Target, a demethylase from Bacteroidales (possibly one domain of it): MAKVYENKKGFKVIQATRGEMICALSEYGCVGICDSCGSSNCQDGFYIAVLNRWYCSDCFHKWYARAKRYASDEYVENKNFELYKAVLGIY

Starting binder, a nanobody of 123 residues: EVQLLESGGGEVQPGGSLRLSCAASGFTSSIILTSWYRQAPGKQREWVSYIRSNGSTHYAESVKGRFTISRDNAKNTLYLQMSSLRAEDTAVYYCAKITFEGRSLSGDAEAYWGQGTLVTVKP

Predicted starting complex, target first:
């Protein structure tokens, strides 16, 4: 099941498989690909609230290694996070 | 313009029943789920129930077996049938709809809220 992903940098992240994202969004024409690399072969991944993107695990870890948090992003990050928790049924 | 209008709130005795309604209008984006929330005085807003576009329903443990969410798509109306009401169910009840627009597994999600309807269960 999709879960909040705890991380040392404090990003708001949901660990969700490609299948979990598709199940939540499928009737709206969503394509099950990584928003970073475009691959449809990855099953594991993460919704990254600050980016409003779902990345496969490899792309997530590459992004995370270089990612930096900015205070100016907090509002949009928190908004996206609360919405996608609701979309994915995390209460 | 998007509007959500709740109705059906009021005063009721313990053990009583009420049916809340939420009429929706003005939505142009796809609605992926529709929810009831409640907020008691001095407390945080809490989720009560939702219904997804495919019709599946889900309930908070505190209301399971007593509340039923349903919808009438022809009338664009969401309902919450509440029975076996208790004093702790006293709250302002809000309906909310989440829209989604996008082509990938991520896109623009937005929440819309009604003004709320007060339910008071007498002690």

The site on the target includes two largely hydrophobic helical stretches, one bearing M21, I22 and L25, the other L83, Y84, A86 and V87. Around them lie loop residues from S26 to D35, a strand carrying N52, R53 and W54, and the end of the chain at G89 and Y91. Numbering is sequential along each chain and follows no antibody scheme.

Every structure here is predicted, and every verdict on binding is computed from the modelled interface rather than measured. Each mutant is made from, and compared with, the best design so far, called the incumbent. The first incumbent is the starting nanobody, which cannot be placed on the target with confidence.

## Mutant 1: position 103

The change is R103->I, in CDR3, and the predicted verdict is stabilizing for binding. The binder now takes up a defined pose, with the backbone of I103 hydrogen-bonded to the backbone of target V31. That bond does not require an isoleucine side chain, so the contact leaves the gain unexplained. This mutant becomes the incumbent.

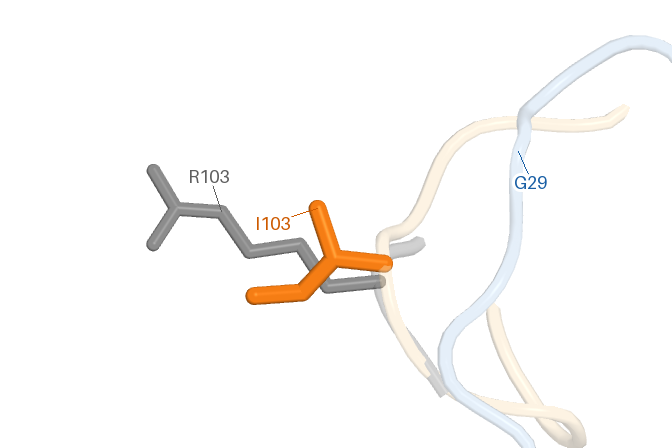
R103->I near target G29, with the old side chain in gray, the new one in orange and the target in blue. Dashes in these pictures mark polar contacts in a single prediction; some don't hold up in repeat predictions, and the text doesn't count them.

## Mutant 2: positions 32, 52 and 104

Once I32->L + R52->G + S104->N is introduced, binding is expected to fall far below the incumbent's. Beforehand, binder I32 in CDR1 rests against target V87, binder R52 in CDR2 hydrogen-bonds to that valine's backbone, and binder S104 grazes target C30, V31 and D35. Afterwards no reliable pose remains. A disturbed hold on V87 is a plausible cause, but the three mutations cannot be separated.

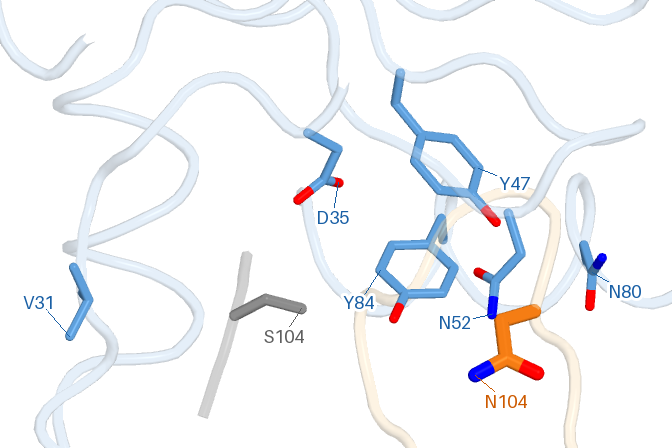
S104->N, laid onto the earlier design's pose, with target V31, D35, Y47, N52, N80 and Y84.

## Mutant 3: position 110

With E110->L in place, the binder is predicted to underperform the incumbent by a wide margin. E110, in CDR3, forms a salt bridge with target K79. Leucine cannot pair with that charge, and the mutant has no dependable placement. The lost bridge may contribute, although one replacement cannot show whether glutamate is needed or leucine is simply ill suited.

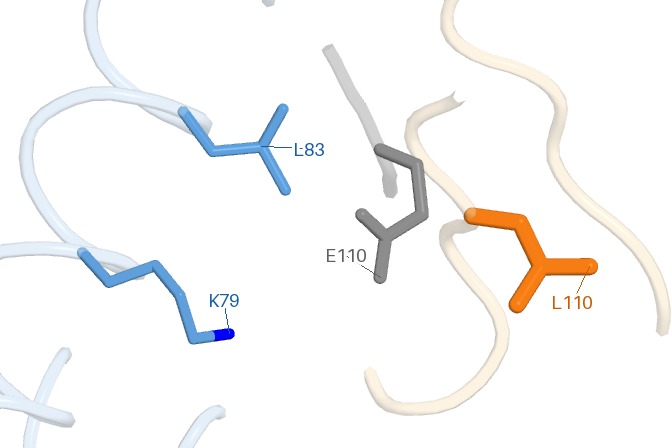
E110->L beside target K79 and L83.

## Mutant 4: position 105

The L105->T mutation spares predicted affinity for the target. In CDR3, L105 lies against target M21, I22, G32 and W54. Threonine gives up I22 but hydrogen-bonds to the backbone of target G32 and I33, while its own backbone bonds to target D35. Other contacts in CDR2 and CDR3 rearrange as well. Polar bonds appear to compensate for reduced hydrophobic packing, and the incumbent stays.

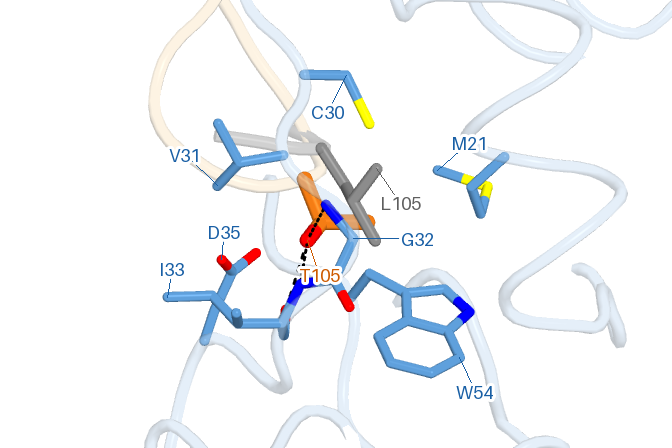
L105->T among target M21, G32, I33, D35 and W54.

## Mutant 5: position 100

The F100->P substitution sharply reduces predicted affinity. The ring of F100, in CDR3, sits against target L25, Y28 and C30, whereas the proline mutant finds no convincing pose. Proline both removes the aromatic surface and constrains the loop backbone, and either effect could account for the loss.

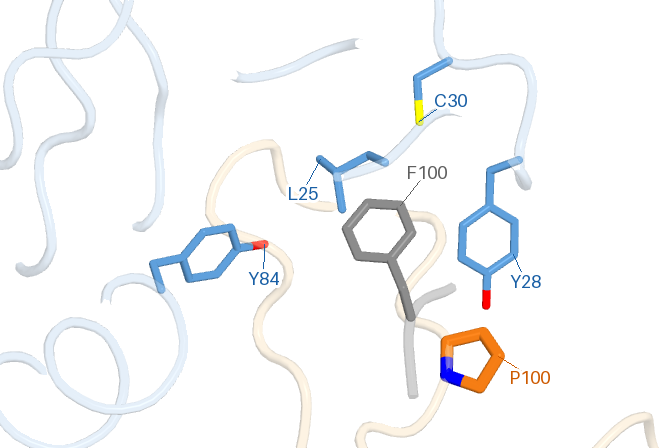
F100->P, laid onto the earlier design's pose, with target L25, Y28, C30 and Y84.

## Mutant 6: positions 104 and 109

For S104->K + A109->L, the computed verdict is stabilizing for binding. Binder A109 reaches only target Y84, while leucine spreads across L83, Y84 and V87, a hydrophobic helix face well suited to a larger aliphatic side chain. Binder position 104 remains marginal, its lysine just brushing target D35, and binder F100 loses target C30. The contacts suggest leucine as the likelier contributor, though neither mutation is tested alone. Both pass into the new incumbent.

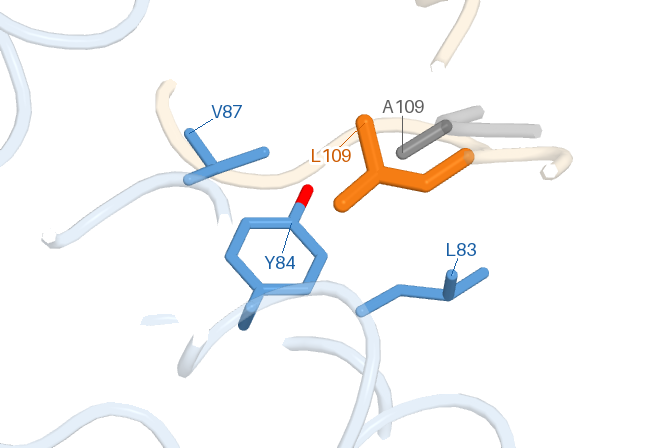
A109->L beside target L83, Y84 and V87.

## Mutant 7: positions 103, 104 and 110

Once I103->R + K104->S + E110->Y is made, binding is expected to increase relative to the incumbent. The first two mutations restore starting residues. Binder I103, by now only skimming target C30, gives way to an arginine that pairs backbone to backbone with target V31, and S104 touches the target lightly, as the lysine does. Binder Y110 surrenders the salt bridge to target K79 and finds no lasting partner.

The bridge is therefore dispensable in this background, as is isoleucine at 103, but the contacts do not establish the source of the gain. The new incumbent differs from the start by A109->L + E110->Y.

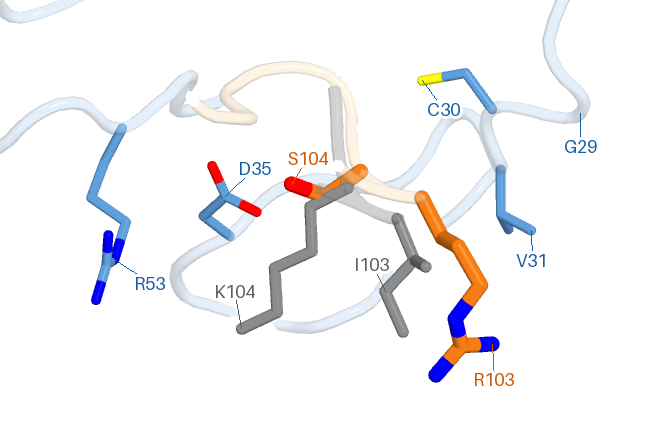
I103->R + K104->S with target G29, C30, V31, D35 and R53.

## Mutant 8: position 107

With G107->L in place, the modelled binder falls far short of the incumbent. The backbone of G107 hydrogen-bonds to target Y84. Leucine keeps that bond, adds a backbone bond to target N52 and meets target L25. In CDR1, however, S30 loses target Y28, and L33 loses target A86 and V87. A side chain here may win local contacts at the price of unseating another loop.

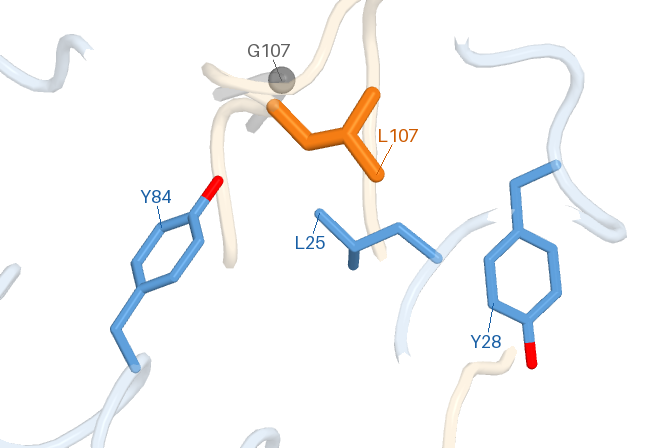
G107->L with target L25, Y28 and Y84.

## Mutant 9: positions 30 and 33

The S30->V + L33->M mutations leave predicted affinity about where it is. Both CDR1 positions keep their partners, valine against target Y28 and methionine against target A86 and V87, although the backbone of binder I31 loses its hydrogen bond to Y28. Methionine seems an adequate hydrophobic stand-in for leucine. Neither mutation is carried forward.

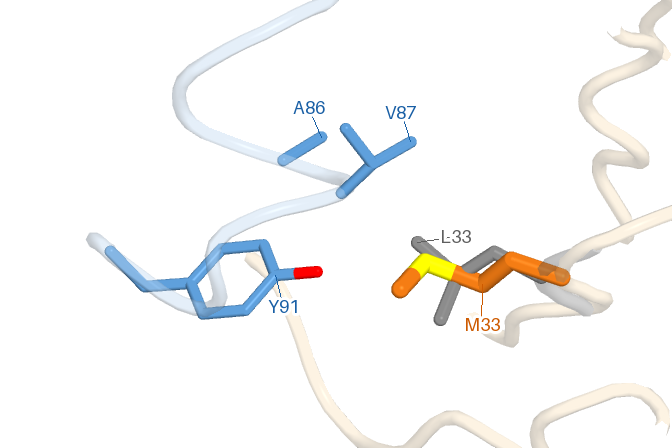
L33->M beside target A86, V87 and Y91.

## Mutant 10: position 54

The N54->V substitution is neutral with respect to computed affinity. In CDR2, N54 scarcely reaches target E27, and valine makes fuller contact with it. Meanwhile binder residues 30 to 32 let go of target Y28, and binder I32 picks up target L25. The exchanges appear to cancel, and the incumbent is unchanged.

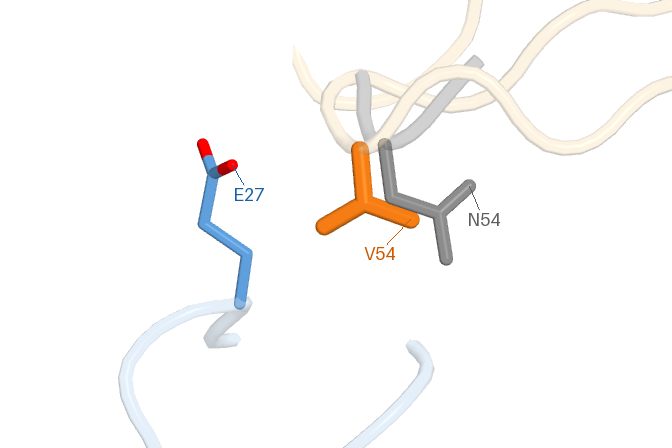
N54->V beside target E27.

## Mutant 11: position 106

The change S106->Y is predicted to be strongly destabilizing for binding. The serine hydrogen-bonds to target D35, makes backbone-mediated bonds with target N52, and fits against target Y47 and R53. Tyrosine contacts target M21, D35, R53 and W54 and bonds through its backbone to target Y84, but the hydrogen bonds to D35 and N52 disappear. Binder L105 also loses target G32. Added bulk seems a poor exchange for a compact polar network.

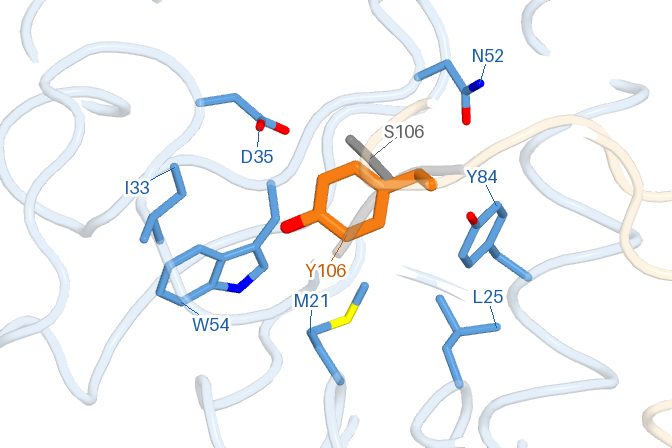
S106->Y among target M21, D35, N52, W54 and Y84.

## Mutant 12: position 104

Once S104->L is introduced, binding is expected to decrease relative to the incumbent. Serine lightly touches target L25, C30, V31 and D35, and leucine is similarly loose against target C30 and I33. CDR1 trades target Y28 for L25, but the same shift accompanies the neutral mutant 10. The contacts offer no clear explanation for the decline.

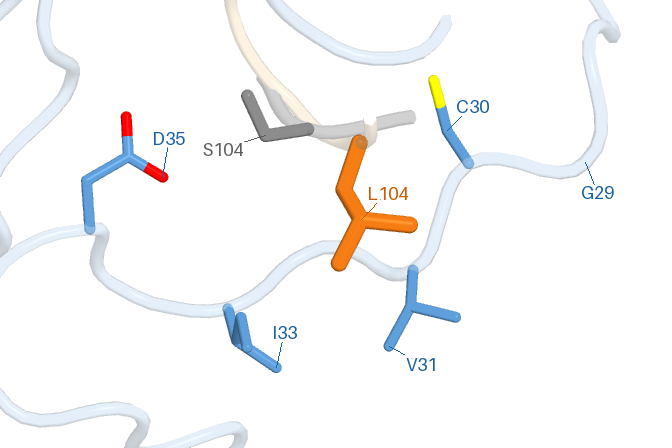
S104->L with target G29, C30, V31, I33 and D35.

## Mutant 13: position 105

With L105->G in place, the binder is predicted to underperform the incumbent. Leucine here nestles among target R18, M21, I22, G32 and W54, whereas glycine makes only glancing contacts. Binder L33 and I98 also lose target V87. Taken with the tolerated threonine, this suggests that the pocket needs a side chain that either fills it or offsets partial filling with hydrogen bonds.

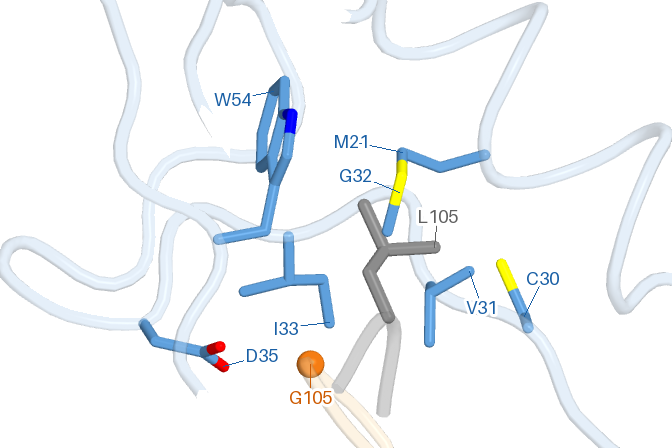
L105->G among target M21, G32, I33, D35 and W54.

## Mutant 14: positions 103 and 106

The R103->N + S106->M mutations severely compromise predicted affinity. Binder N103 loses the backbone pairing with target V31 and has no persistent contact. Binder M106 lies against target M21, Y47, N52, R53 and Y84 without serine's hydrogen bonds, and neighboring L105 trades target M21 and I22 for D35. The result echoes tyrosine at 106, although the mutation at 103 may share the blame.

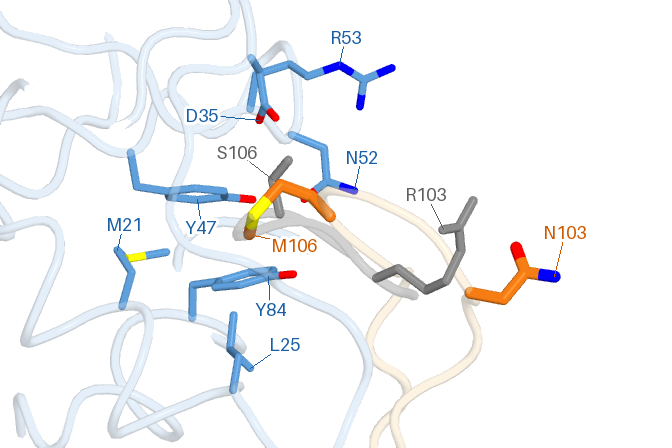
R103->N + S106->M with target M21, D35, Y47, N52, R53 and Y84.

## Mutant 15: position 53

The S53->R substitution enhances predicted affinity for the target. In CDR2, serine hydrogen-bonds to target E27. Arginine instead lies along target S26 and bonds to its backbone, an arrangement that plausibly suits a long side chain tipped with hydrogen-bond donors. Its positive charge may also be welcome near E27. CDR1 again trades target Y28 for L25, a shift also seen in neutral and weaker mutants and so unlikely to explain the gain. This mutant becomes the incumbent.

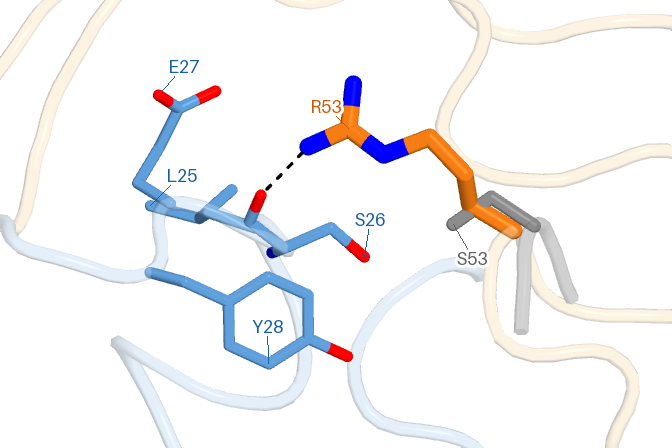
S53->R beside target L25, S26, E27 and Y28.

## Mutant 16: positions 50 and 111

For Y50->T + A111->M, the computed verdict is strongly destabilizing for binding. The ring of Y50, in CDR2, covers target G89 and Y91, and threonine replaces this packing with a hydrogen bond to Y91. In CDR3, methionine firms up alanine's faint contact with target L83, while in CDR1, I32 loses target L25. Removal of the ring is the more obvious suspect, but its effect is not isolated.

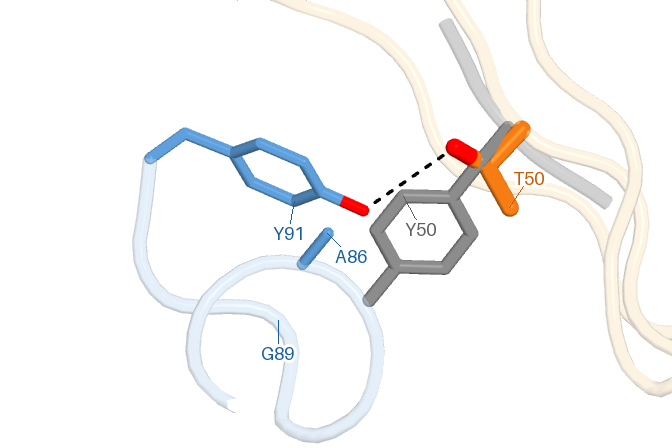
Y50->T with target A86, G89 and Y91.

## Mutant 17: position 52

Once R52->Y is made, binding is expected to drop steeply relative to the incumbent. The arginine hydrogen-bonds to the backbone of target V87. Tyrosine leans on V87 and bonds to the backbone of target A86 and G89 instead. New contacts appear elsewhere, but binder Y50, R53 and L105 lose their packing against target G89, S26 and R18, respectively. Arginine may suit the backbone carbonyls at this helix end, where a rigid, uncharged ring forces its neighbors to adjust.

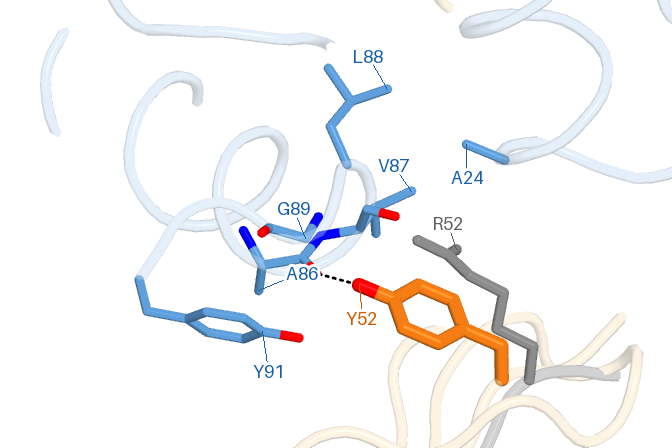
R52->Y among target A24, A86, V87, L88, G89 and Y91.

## Mutant 18: position 98

With I98->A in place, the binder is predicted to trail the incumbent badly. I98, near the base of CDR3, presses against target V87, and with alanine the complex no longer has a trustworthy pose. So large an effect suggests that isoleucine completes the hydrophobic cluster around V87, and perhaps also supports the shape of its own loop.

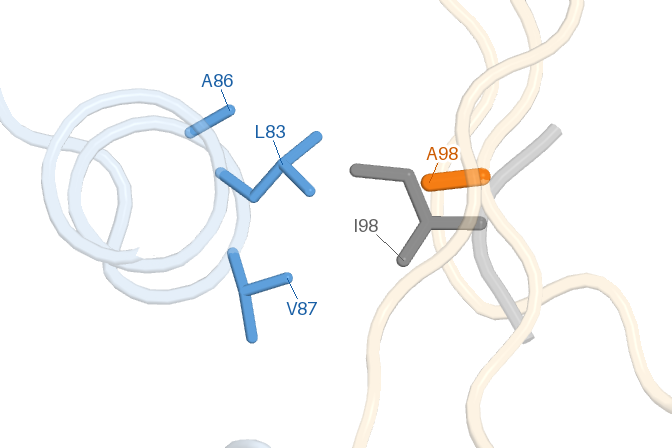
I98->A beside target L83, A86 and V87.

## Mutant 19: positions 52 and 100

The R52->Y + F100->V mutations greatly compromise modelled affinity. Binder Y52 again replaces arginine's bond to target V87 with bonds to the backbone of A86 and G89, and here also bonds to target Y91. Binder F100 rests on target L25 and E27, whereas valine hardly reaches L25. Because R52->Y is very damaging alone, the cost of F100->V cannot be judged. The incumbent stays.

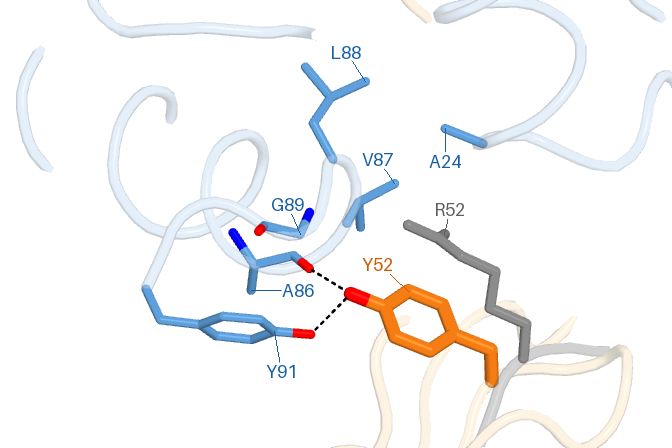
R52->Y in the double mutant, with target A24, A86, V87, L88, G89 and Y91.

## The resulting design and its site

The best design overall is mutant 15, which carries S53->R + A109->L + E110->Y relative to the start. It is predicted to bind far better than the starting nanobody, through a confidently modelled interface.

Its sequence: EVQLLESGGGEVQPGGSLRLSCAASGFTSSIILTSWYRQAPGKQREWVSYIRRNGSTHYAESVKGRFTISRDNAKNTLYLQMSSLRAEDTAVYYCAKITFEGRSLSGDLYAYWGQGTLVTVKP

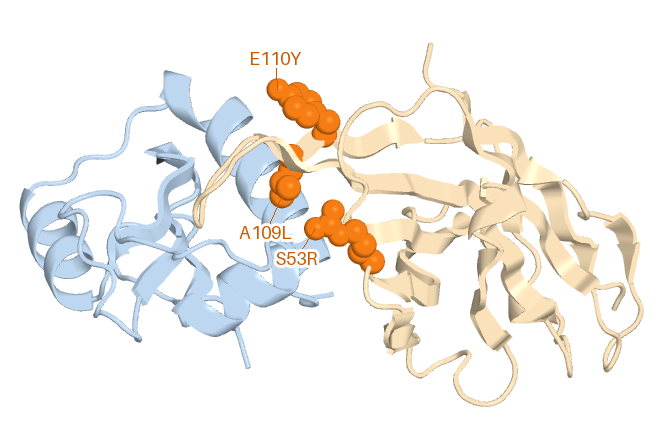
The whole final complex, with the target in pale blue, the binder in pale orange and the side chains that differ from the start as orange spheres.

The predictions favor a binder that surrounds target V87 and its helix with sizeable aliphatic side chains, supplied here by I32, L33, I98 and L109. Methionine appears acceptable at 33, whereas alanine at 98 is very costly. In CDR2 they favor arginines at 52 and 53, bonded to the target backbone at V87 and S26. An aromatic ring at binder position 50 probably helps, joining framework W47 against target Y91.

In CDR3, the predictions favor phenylalanine at 100 against target L25, and leucine or threonine at 105 in the pocket by target M21 and W54. The next two binder positions do best small: serine at 106, bonded to target D35, and glycine at 107, whose backbone bonds to target N52 and Y84. Binder positions 30 and 54 tolerate valine. Position 110 need not form a salt bridge in the final background, though leucine fares poorly there in an earlier one, and is also disfavored at 104.

The modelled outcomes argue against proline at 100, tyrosine at 52, stripping the side chain from 98 or 105, and adding bulk at 106 or 107, where new local contacts come at the expense of those already holding the binder in place.